User: The target is the DNA mismatch repair protein MSH4, from rosids.

Target sequence: MEDDGRERSSFVIGLIENRAKEVGVAAFDLRLASLHLSQYIETSSSYQNTKTLLHFYDPMVIIVSPNKLAPDGMVGVSELVDRFYFAVKKVVMARSCFDDTKGAVLIKNLAAKEPSALGLDTYYKQYYLCLAAAAATIKWYFQT

Starting minibinder: MTLREEFEREKAEIARKVRAARTPEEVEAVRREYDAFLRRWQQRLGFKPIVWDEVERELAARQ

The two are predicted to dock like this:
Amino acid sequence: MEDDGRERSSFVIGLIENRAKEVGVAAFDLRLASLHLSQYIETSSSYQNTKTLLHFYDPMVIIVSPNKLAPDGMVGVSELVDRFYFAVKKVVMARSCFDDTKGAVLIKNLAAKEPSALGLDTYYKQYYLCLAAAAATIKWYFQT
Amino acid sequence: MTLREEFEREKAEIARKVRAARTPEEVEAVRREYDAFLRRWQQRLGFKPIVWDEVERELAARQ
Repeated sequence: MEDDGRERSSFVIGLIENRAKEVGVAAFDLRLASLHLSQYIETSSSYQNTKTLLHFYDPMVIIVSPNKLAPDGMVGVSELVDRFYFAVKKVVMARSCFDDTKGAVLIKNLAAKEPSALGLDTYYKQYYLCLAAAAATIKWYFQT
Repeated sequence: MTLREEFEREKAEIARKVRAARTPEEVEAVRREYDAFLRRWQQRLGFKPIVWDEVERELAARQ
């Protein structure tokens, strides 16, 4: 196939979902070594927010946990990637790599100053999915 | 220019303002600008694109 000449995105994206159709995202820019965290609820089985996010970042790699199907027969984020983003490299990392406690440590270590204990505790409890995604994505980054 | 490039350009401008802010009033003004920036992009994308990044961390540390 011809070279499209388009500058490819430098983003690597980690994705994980819970049983409530909540999706946690870590977008890591390899060029800038910067991390963006996002978390949202999918209001339909179409995963429209995740599709919009993947189009927005145009990642070179998508990292997912081992998950074949959503518990109630709905398509999971891993199946979404297979169906609609098959040209993007998919990496499956063990579920133990999606460790929100390690993600929280990574965020704390990246801070110029530590946030207050109250602010960090609230963030950790609310955003555990994107922290888990961050842990997996950064682990992948350091292994490669 | 792609949507992501537009987003990154706007965020970089705000990041410069965070680093340049010297007074509590200036920091608060940049906080309001960052929050408005995130609301605009949430409307365009359908979800909040950033719940944490370096701008959020630096603003929180200065407040």

Reply: All structures and binding effects here are computational predictions, not experimental measurements.

User: Would Arg4Val strengthen the binder's grip on the target?

Reply: No, it is predicted to weaken the grip. Arg4, in the binder's first helix, lies against the target's Phe11, Phe56 and Tyr57 and hydrogen-bonds to the Tyr57 backbone. With valine, the binder cannot be placed reliably. The short side chain may fail to reach that aromatic patch. The starting design remains the incumbent.

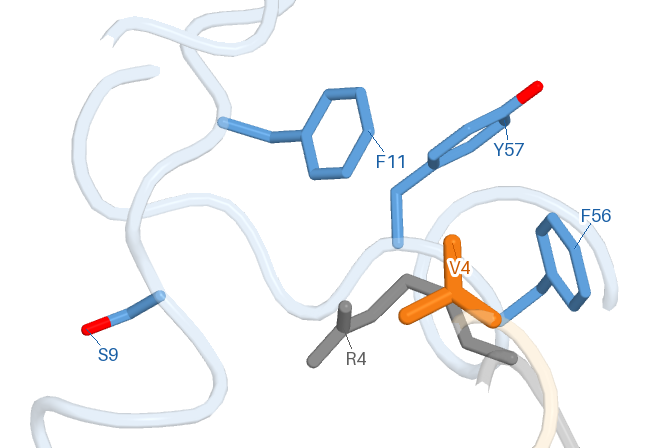
Arg4Val near target Phe11, Phe56 and Tyr57, with the old side chain gray, the new one orange and target residues blue. Each close-up shows one of several predicted models, with close polar atoms joined by dashes; the discussion ignores those that don't recur across predictions.

User: Do Glu8Arg and Glu54Phe leave the target bound more firmly than the incumbent does?

Reply: No, less firmly in the prediction, so neither is kept. Glu8, in the first helix, only grazes target Phe11, and Glu54, in the third, has no lasting contact. The variant's placement is uncertain, and these sparse contacts don't explain the loss.

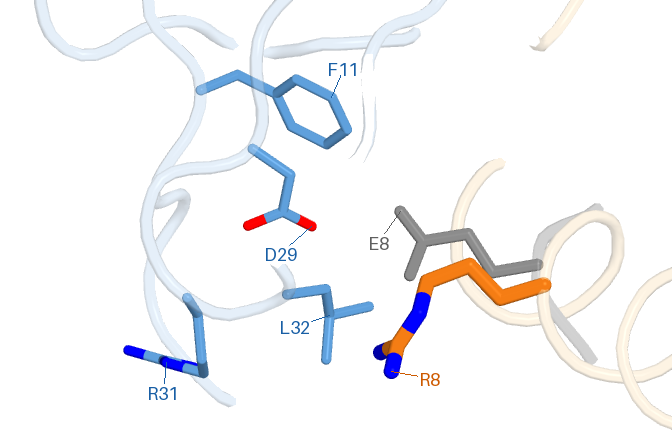
Glu8Arg with target Phe11, Asp29, Arg31 and Leu32.

User: What does Trp52Ile do to binding?

Reply: It strengthens predicted binding, and this design becomes the incumbent. Trp52, on the binder's strand, touches target Leu35, Leu37 and Ile107 and pairs its backbone with Leu37. With isoleucine the binder shifts: the backbone pairs with Leu35, and the side chain nestles among Leu35, Ile107, Leu110, Ala111 and Leu118. A compact, branched side chain seems to fit this hydrophobic pocket better than a broad ring.

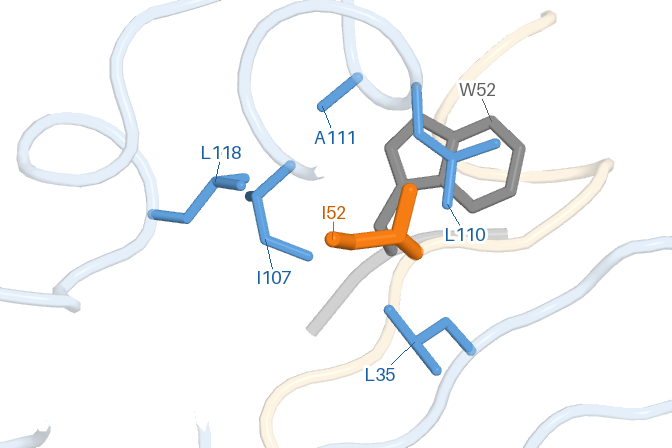
Trp52Ile, with the old binder overlaid on the new pose, beside target Leu35, Ile107, Leu110, Ala111 and Leu118.

User: Does the variant with Pro49Ser and Asp53Glu lose or gain affinity?

Reply: It loses a great deal of predicted affinity and is dropped. These loop residues flank the binder's strand, with Pro49 brushing target Leu37, Ser38 and Tyr57, and Asp53 brushing Ser34. No dependable binding arrangement emerges for the variant. Serine might loosen the approach to the strand, but the two mutations can't be separated.

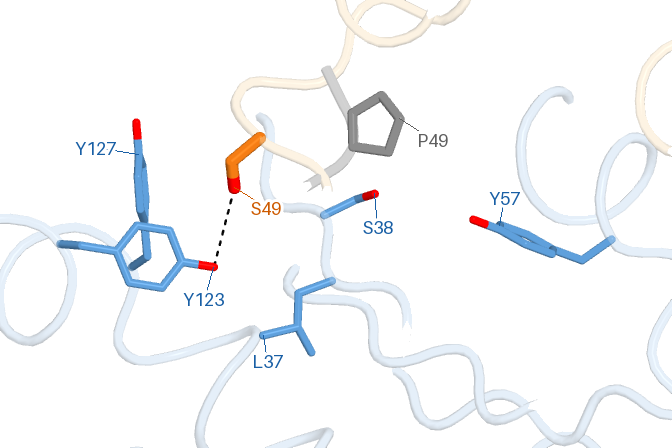
Pro49Ser with target Leu37, Ser38 and Tyr57.

User: Is the design with Phe47Asn and Arg57Gln worth pursuing for binding?

Reply: No, it is predicted to bind worse. Phe47, in the loop before the binder's strand, rests against target Leu53, Phe56 and Tyr57, whereas asparagine only hydrogen-bonds to Ser38. In the third helix, Arg57 bonds to the backbone of target Leu32 and Ala33; glutamine instead bonds to the Leu110 backbone and touches Ala112. Losing the aromatic packing is a plausible cost, though either mutation could contribute.

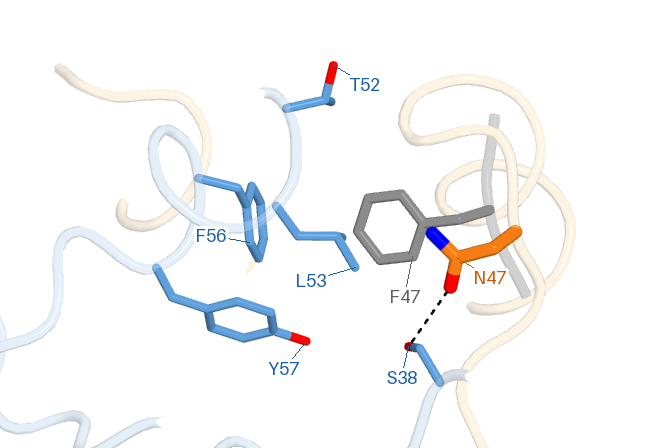
Phe47Asn with target Ser38, Leu53, Phe56 and Tyr57.

User: Do Leu45Pro and Ile52Trp do anything to binding at all?

Reply: Yes, they weaken it sharply in the model. Leu45, in the binder's second helix, touches target Phe56; proline loses that contact and may distort the helix. Trp52 keeps the backbone pairing with target Leu35 and adds a bond to the Leu110 backbone, but gives up packing against Leu35, Ile107 and Leu118. That agrees with the earlier preference for isoleucine, although proline may share the blame.

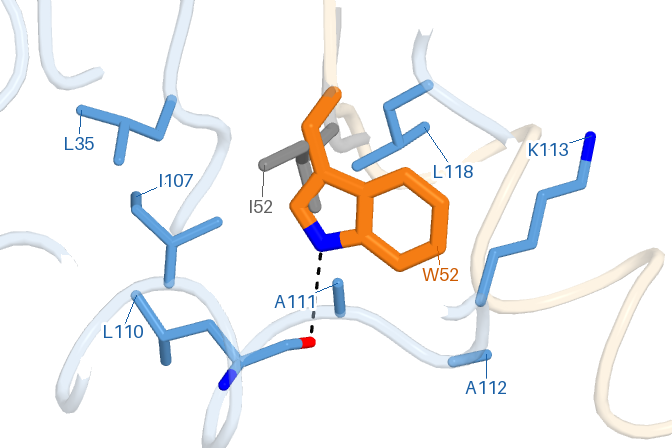
Ile52Trp with target Leu35, Ile107, Leu110, Ala111 and Leu118.

User: Would Ile52Leu with Arg57Tyr strengthen the grip?

Reply: No, the predicted grip is much weaker. The binder shifts, and Leu52 pairs with target Leu37 instead of Leu35, touching Leu37 and Tyr123. Tyr57 on the binder gives up arginine's backbone bonds and covers target Ile107, Leu110 and Ala111, where Ile52 used to sit. Leucine may fit the pocket poorly, or tyrosine may compete for it. The incumbent stands.

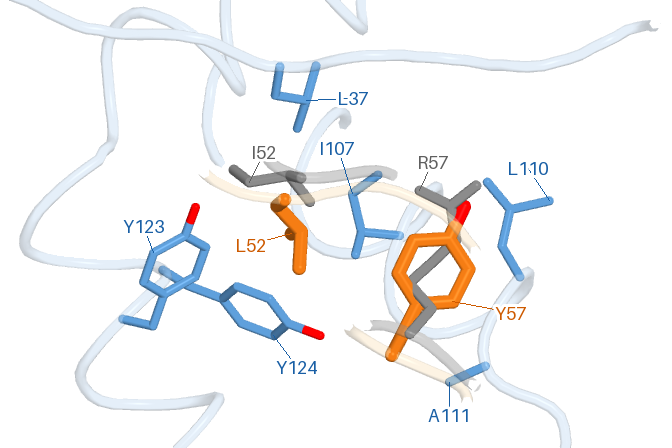
Ile52Leu and Arg57Tyr, with the old binder overlaid on the new pose, near target Leu37, Ile107, Leu110, Ala111 and Tyr123.

User: With Leu3Asp and Pro49Leu, is the target held more firmly?

Reply: Yes, far more firmly by prediction, making this the new incumbent. Asp3, in the first helix, touches target Phe56 as leucine did. Leu49, like proline, makes only glancing contacts, now with target His36, Leu37 and Tyr57. The neighboring binder residue Lys48 gains a backbone bond to target Ser38 and contact with Tyr127, while binder Glu56 loses a salt bridge to target Lys113. The loop may settle better without proline at 49, but neither mutation can be credited alone.

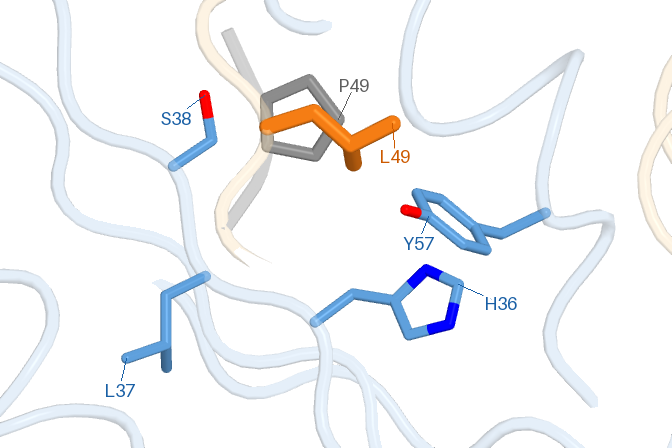
Pro49Leu with target His36, Leu37, Ser38 and Tyr57.

User: What do Leu45Tyr and Phe47Trp do to binding?

Reply: They weaken modelled binding greatly and are discarded. Tyr45 retains leucine's contact with target Phe56 and adds Thr52. However, where Phe47 meets target Tyr40, Thr52 and Leu53, tryptophan keeps only Leu53. Enlarging both neighbors may crowd this part of the interface.

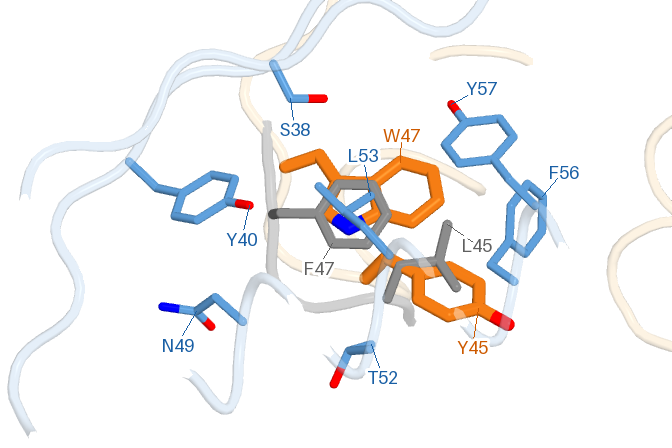
Leu45Tyr and Phe47Trp with target Tyr40, Thr52, Leu53 and Phe56.

User: Is affinity lost or gained with Arg4Thr and Phe7Tyr?

Reply: Predicted affinity is lost, so the incumbent stays. Thr4 keeps a bond to the backbone of target Phe56 but loses arginine's bond to Tyr57 and its packing against Ser9, Phe11, Phe56 and Tyr57. Tyr7, in the same helix, touches target His36 and Phe56 just as phenylalanine does. The result echoes Arg4Val, suggesting that position 4 needs length, though an effect of the tyrosine can't be excluded.

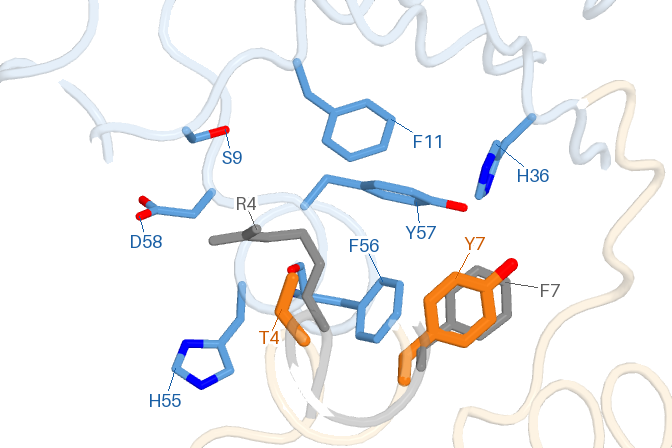
Arg4Thr and Phe7Tyr with target Ser9, Phe11, His36, Phe56 and Tyr57.

User: Is Ile50Gln worth pursuing?

Reply: Not for binding, which is predicted to be about unchanged, and it isn't kept. Ile50, on the binder's strand, pairs its backbone with target Leu37 and touches Leu37, Leu120 and Tyr123. Glutamine loses the side-chain contacts but preserves the pairing, so the backbone may be what matters most here.

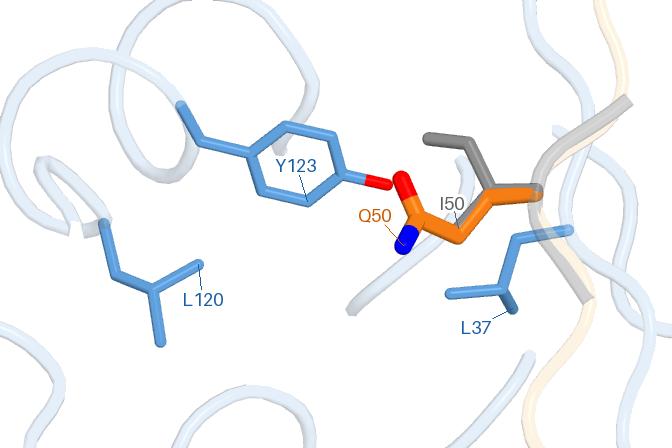
Ile50Gln with target Leu37, Leu120 and Tyr123.

User: Do Lys48Pro and Val55Ile affect binding at all?

Reply: Yes, they strengthen it in the prediction, and both pass into the new incumbent. Pro48 keeps the loop's backbone bond to target Ser38 and trades lysine's contacts with Tyr123 and Tyr127 for one with Tyr40. Position 55, in the third helix, has no persistent contact as either residue. Elsewhere, binder Ile50 reaches target Leu118, and binder Glu56 regains its salt bridge with Lys113. Proline may stiffen the loop in a useful shape, but its effect isn't isolated.

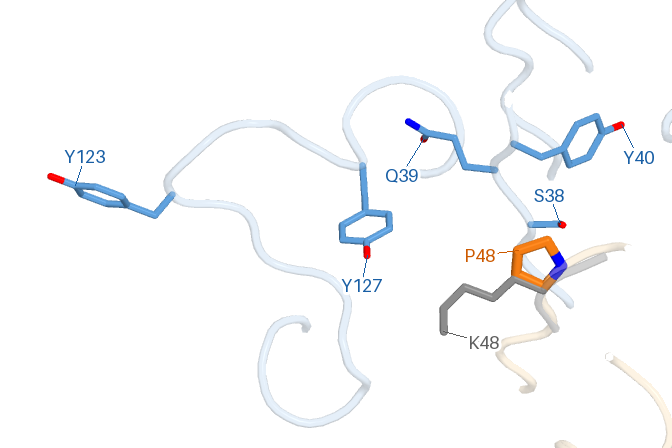
Lys48Pro with target Ser38, Tyr40, Tyr123 and Tyr127.

User: Would Gly46Thr with Ile52Trp tighten the grip?

Reply: No, the computed grip is far weaker. Binder loop position 46 only skims target Asn49 either way, though threonine could strain a turn that glycine allows. Trp52 still pairs with target Leu35, but of isoleucine's pocket contacts it retains only Leu110, and binder Glu56 loses Lys113 and Leu118. Tryptophan again appears to fit poorly, though its share of the loss is uncertain.

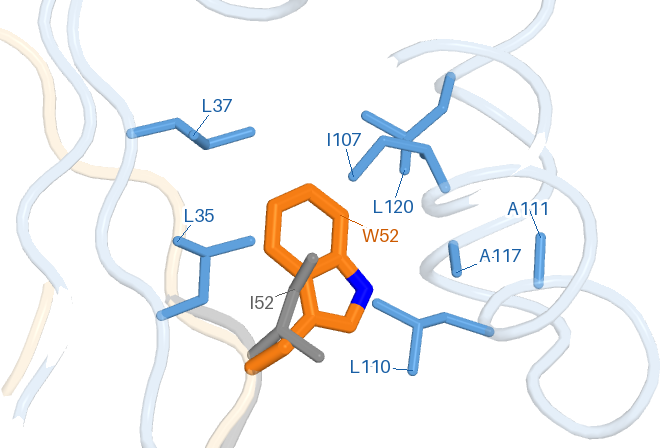
Ile52Trp with target Leu35, Ile107, Leu110 and Ala111.

User: Do Phe7Ile and Glu56Ala leave the target more firmly bound?

Reply: No, much less firmly in the model, and both are dropped. Ile7 keeps target Phe56 but loses the contact phenylalanine makes with His36. In the binder's third helix, Ala56 gives up glutamate's salt bridge with target Lys113 and its contact with Leu118. Separate parts of the interface are trimmed together, and either could matter.

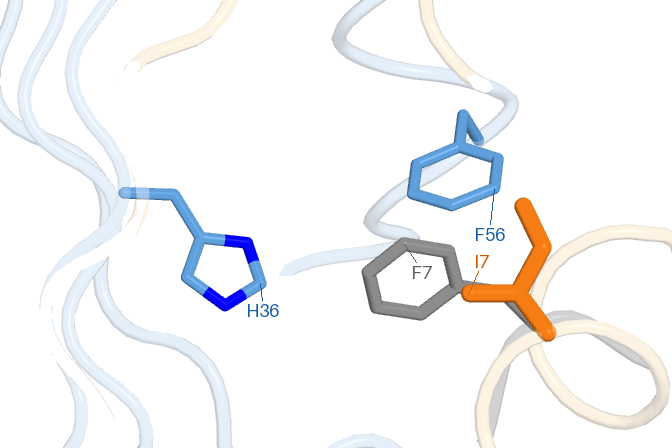
Phe7Ile with target His36 and Phe56.

User: What does Leu49Arg do to binding?

Reply: It weakens predicted binding severely, so leucine stays. Binder Leu49 only lightly touches target His36, Leu37 and Tyr57, yet with arginine the model finds no convincing placement for the binder. A long, charged side chain may be hard to accommodate where the loop meets the target's strand.

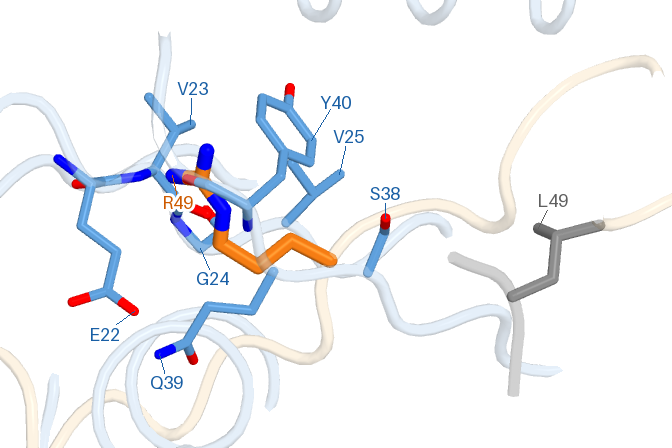
Leu49Arg, with the variant overlaid on the earlier design's pose, near target Ser38, Gln39 and Tyr40.

User: Does the Gln42Ser variant lose or gain affinity?

Reply: Neither, according to the prediction. Position 42, in the binder's second helix, forms no stable contact with the target as glutamine or serine, which probably explains the tolerance. The incumbent keeps glutamine.

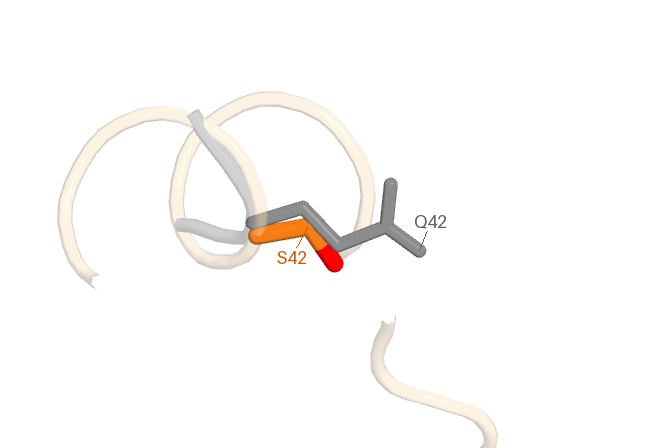
Gln42Ser, with no target residue close enough to draw.

User: Is Ala61Arg worth pursuing?

Reply: Not for binding; the prediction is about level, and alanine stays. Neither residue engages the target from this spot late in the third helix. Binder Glu56 still touches target Lys113 but loses the salt bridge, which suggests that the bridge is dispensable.

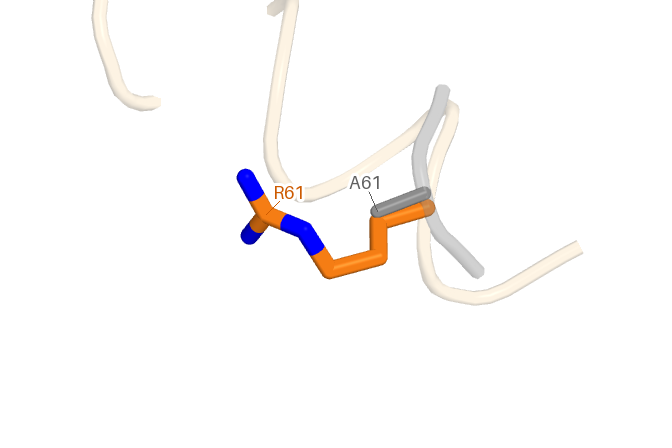
Ala61Arg, with no target residue near enough to show.

User: Does Asp53His do anything to binding?

Reply: Yes, it is predicted to weaken it, so it isn't adopted. Binder Asp53 merely brushes target Ser34, whereas histidine pairs its backbone with Leu35 and lies against Leu35 and Leu110. The binder shifts, and its Trp41, Ile50 and Val51 lose touch with target Phe56, Leu120 and His36, respectively. The new contacts, including bonds from binder Lys11 to Ser34 and His36, apparently don't repay that displacement.

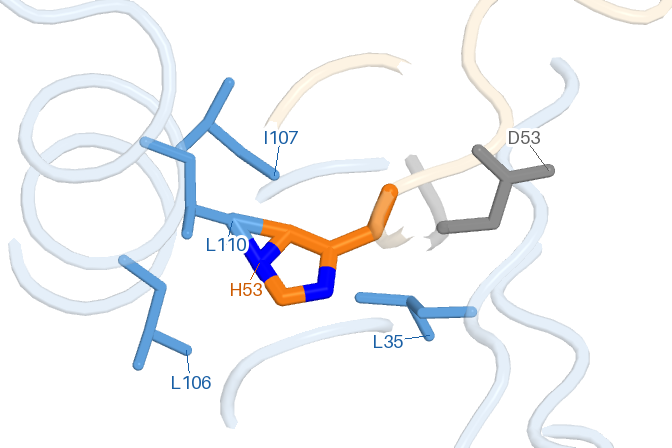
Asp53His, with the old binder overlaid on the new pose, beside target Leu35, Ile107 and Leu110.

User: Would Arg4Met strengthen the grip?

Reply: No, predicted binding stays roughly where it was, and arginine is retained. Methionine loses the contact with target Ser9 and the backbone bonds to Phe56 and Tyr57, but still lies against Phe11, Phe56 and Tyr57. Taken with the valine and threonine designs, this suggests that reach across the aromatic patch matters more than charge or hydrogen bonding.

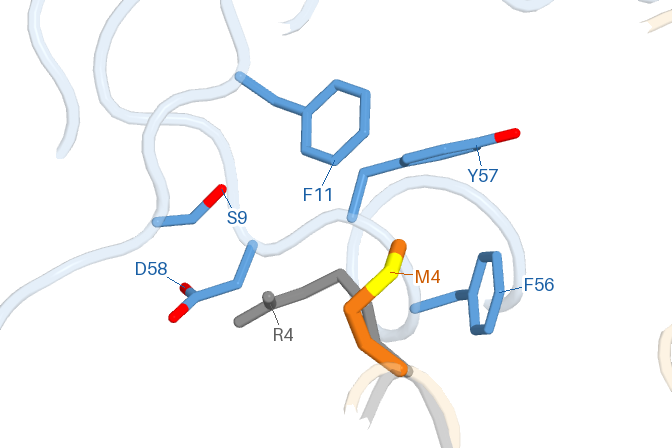
Arg4Met with target Ser9, Phe11, Phe56 and Tyr57.

User: Which design is best overall?

Reply: The incumbent carrying Leu3Asp, Lys48Pro, Pro49Leu, Trp52Ile and Val55Ile. It is predicted to bind far better than the starting design, with a confidently modelled interface.

Final sequence: MTDREEFEREKAEIARKVRAARTPEEVEAVRREYDAFLRRWQQRLGFPLIVIDEIERELAARQ

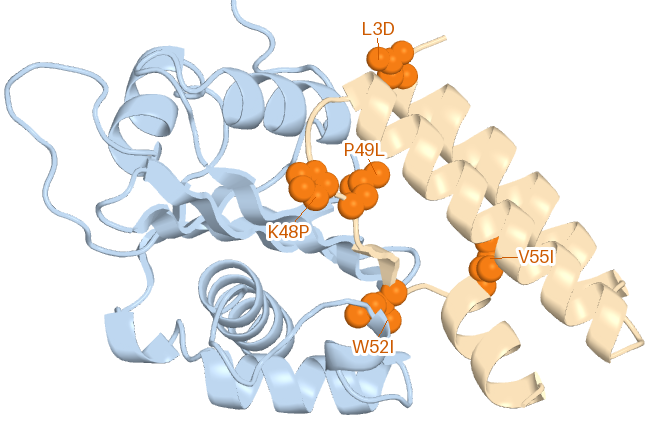
The whole final complex, with the target pale blue, the binder pale orange and side chains that differ from the start as orange spheres.

User: What does this target want from a binder?

Reply: The predictions favor a short strand whose positions 50 and 52 pair with the backbone of target Leu37 and Leu35. Isoleucine at 52 fills the pocket of target Leu35, Ile107, Leu110, Ala111 and Leu118, while position 50 tolerates glutamine. They also favor covering the aromatic patch around target Phe56 with a long side chain at binder position 4, either arginine or methionine, supported by Phe7, Trp41, Leu45 and Phe47. The connecting loop does best with Pro48 and Leu49, and Glu56 sits beside target Lys113 and Leu118, though the evidence for these residues, and for 7, 45 and 47, comes mostly from paired mutations.

The predictions disfavor short side chains at 4, arginine at 49, tryptophan at 52 and histidine at 53. Paired mutations also counsel caution about replacing Leu45, Gly46 or Phe47, or putting leucine at 52 alongside tyrosine at 57. The substitutions at 42 and 61, which make no lasting target contact, change little.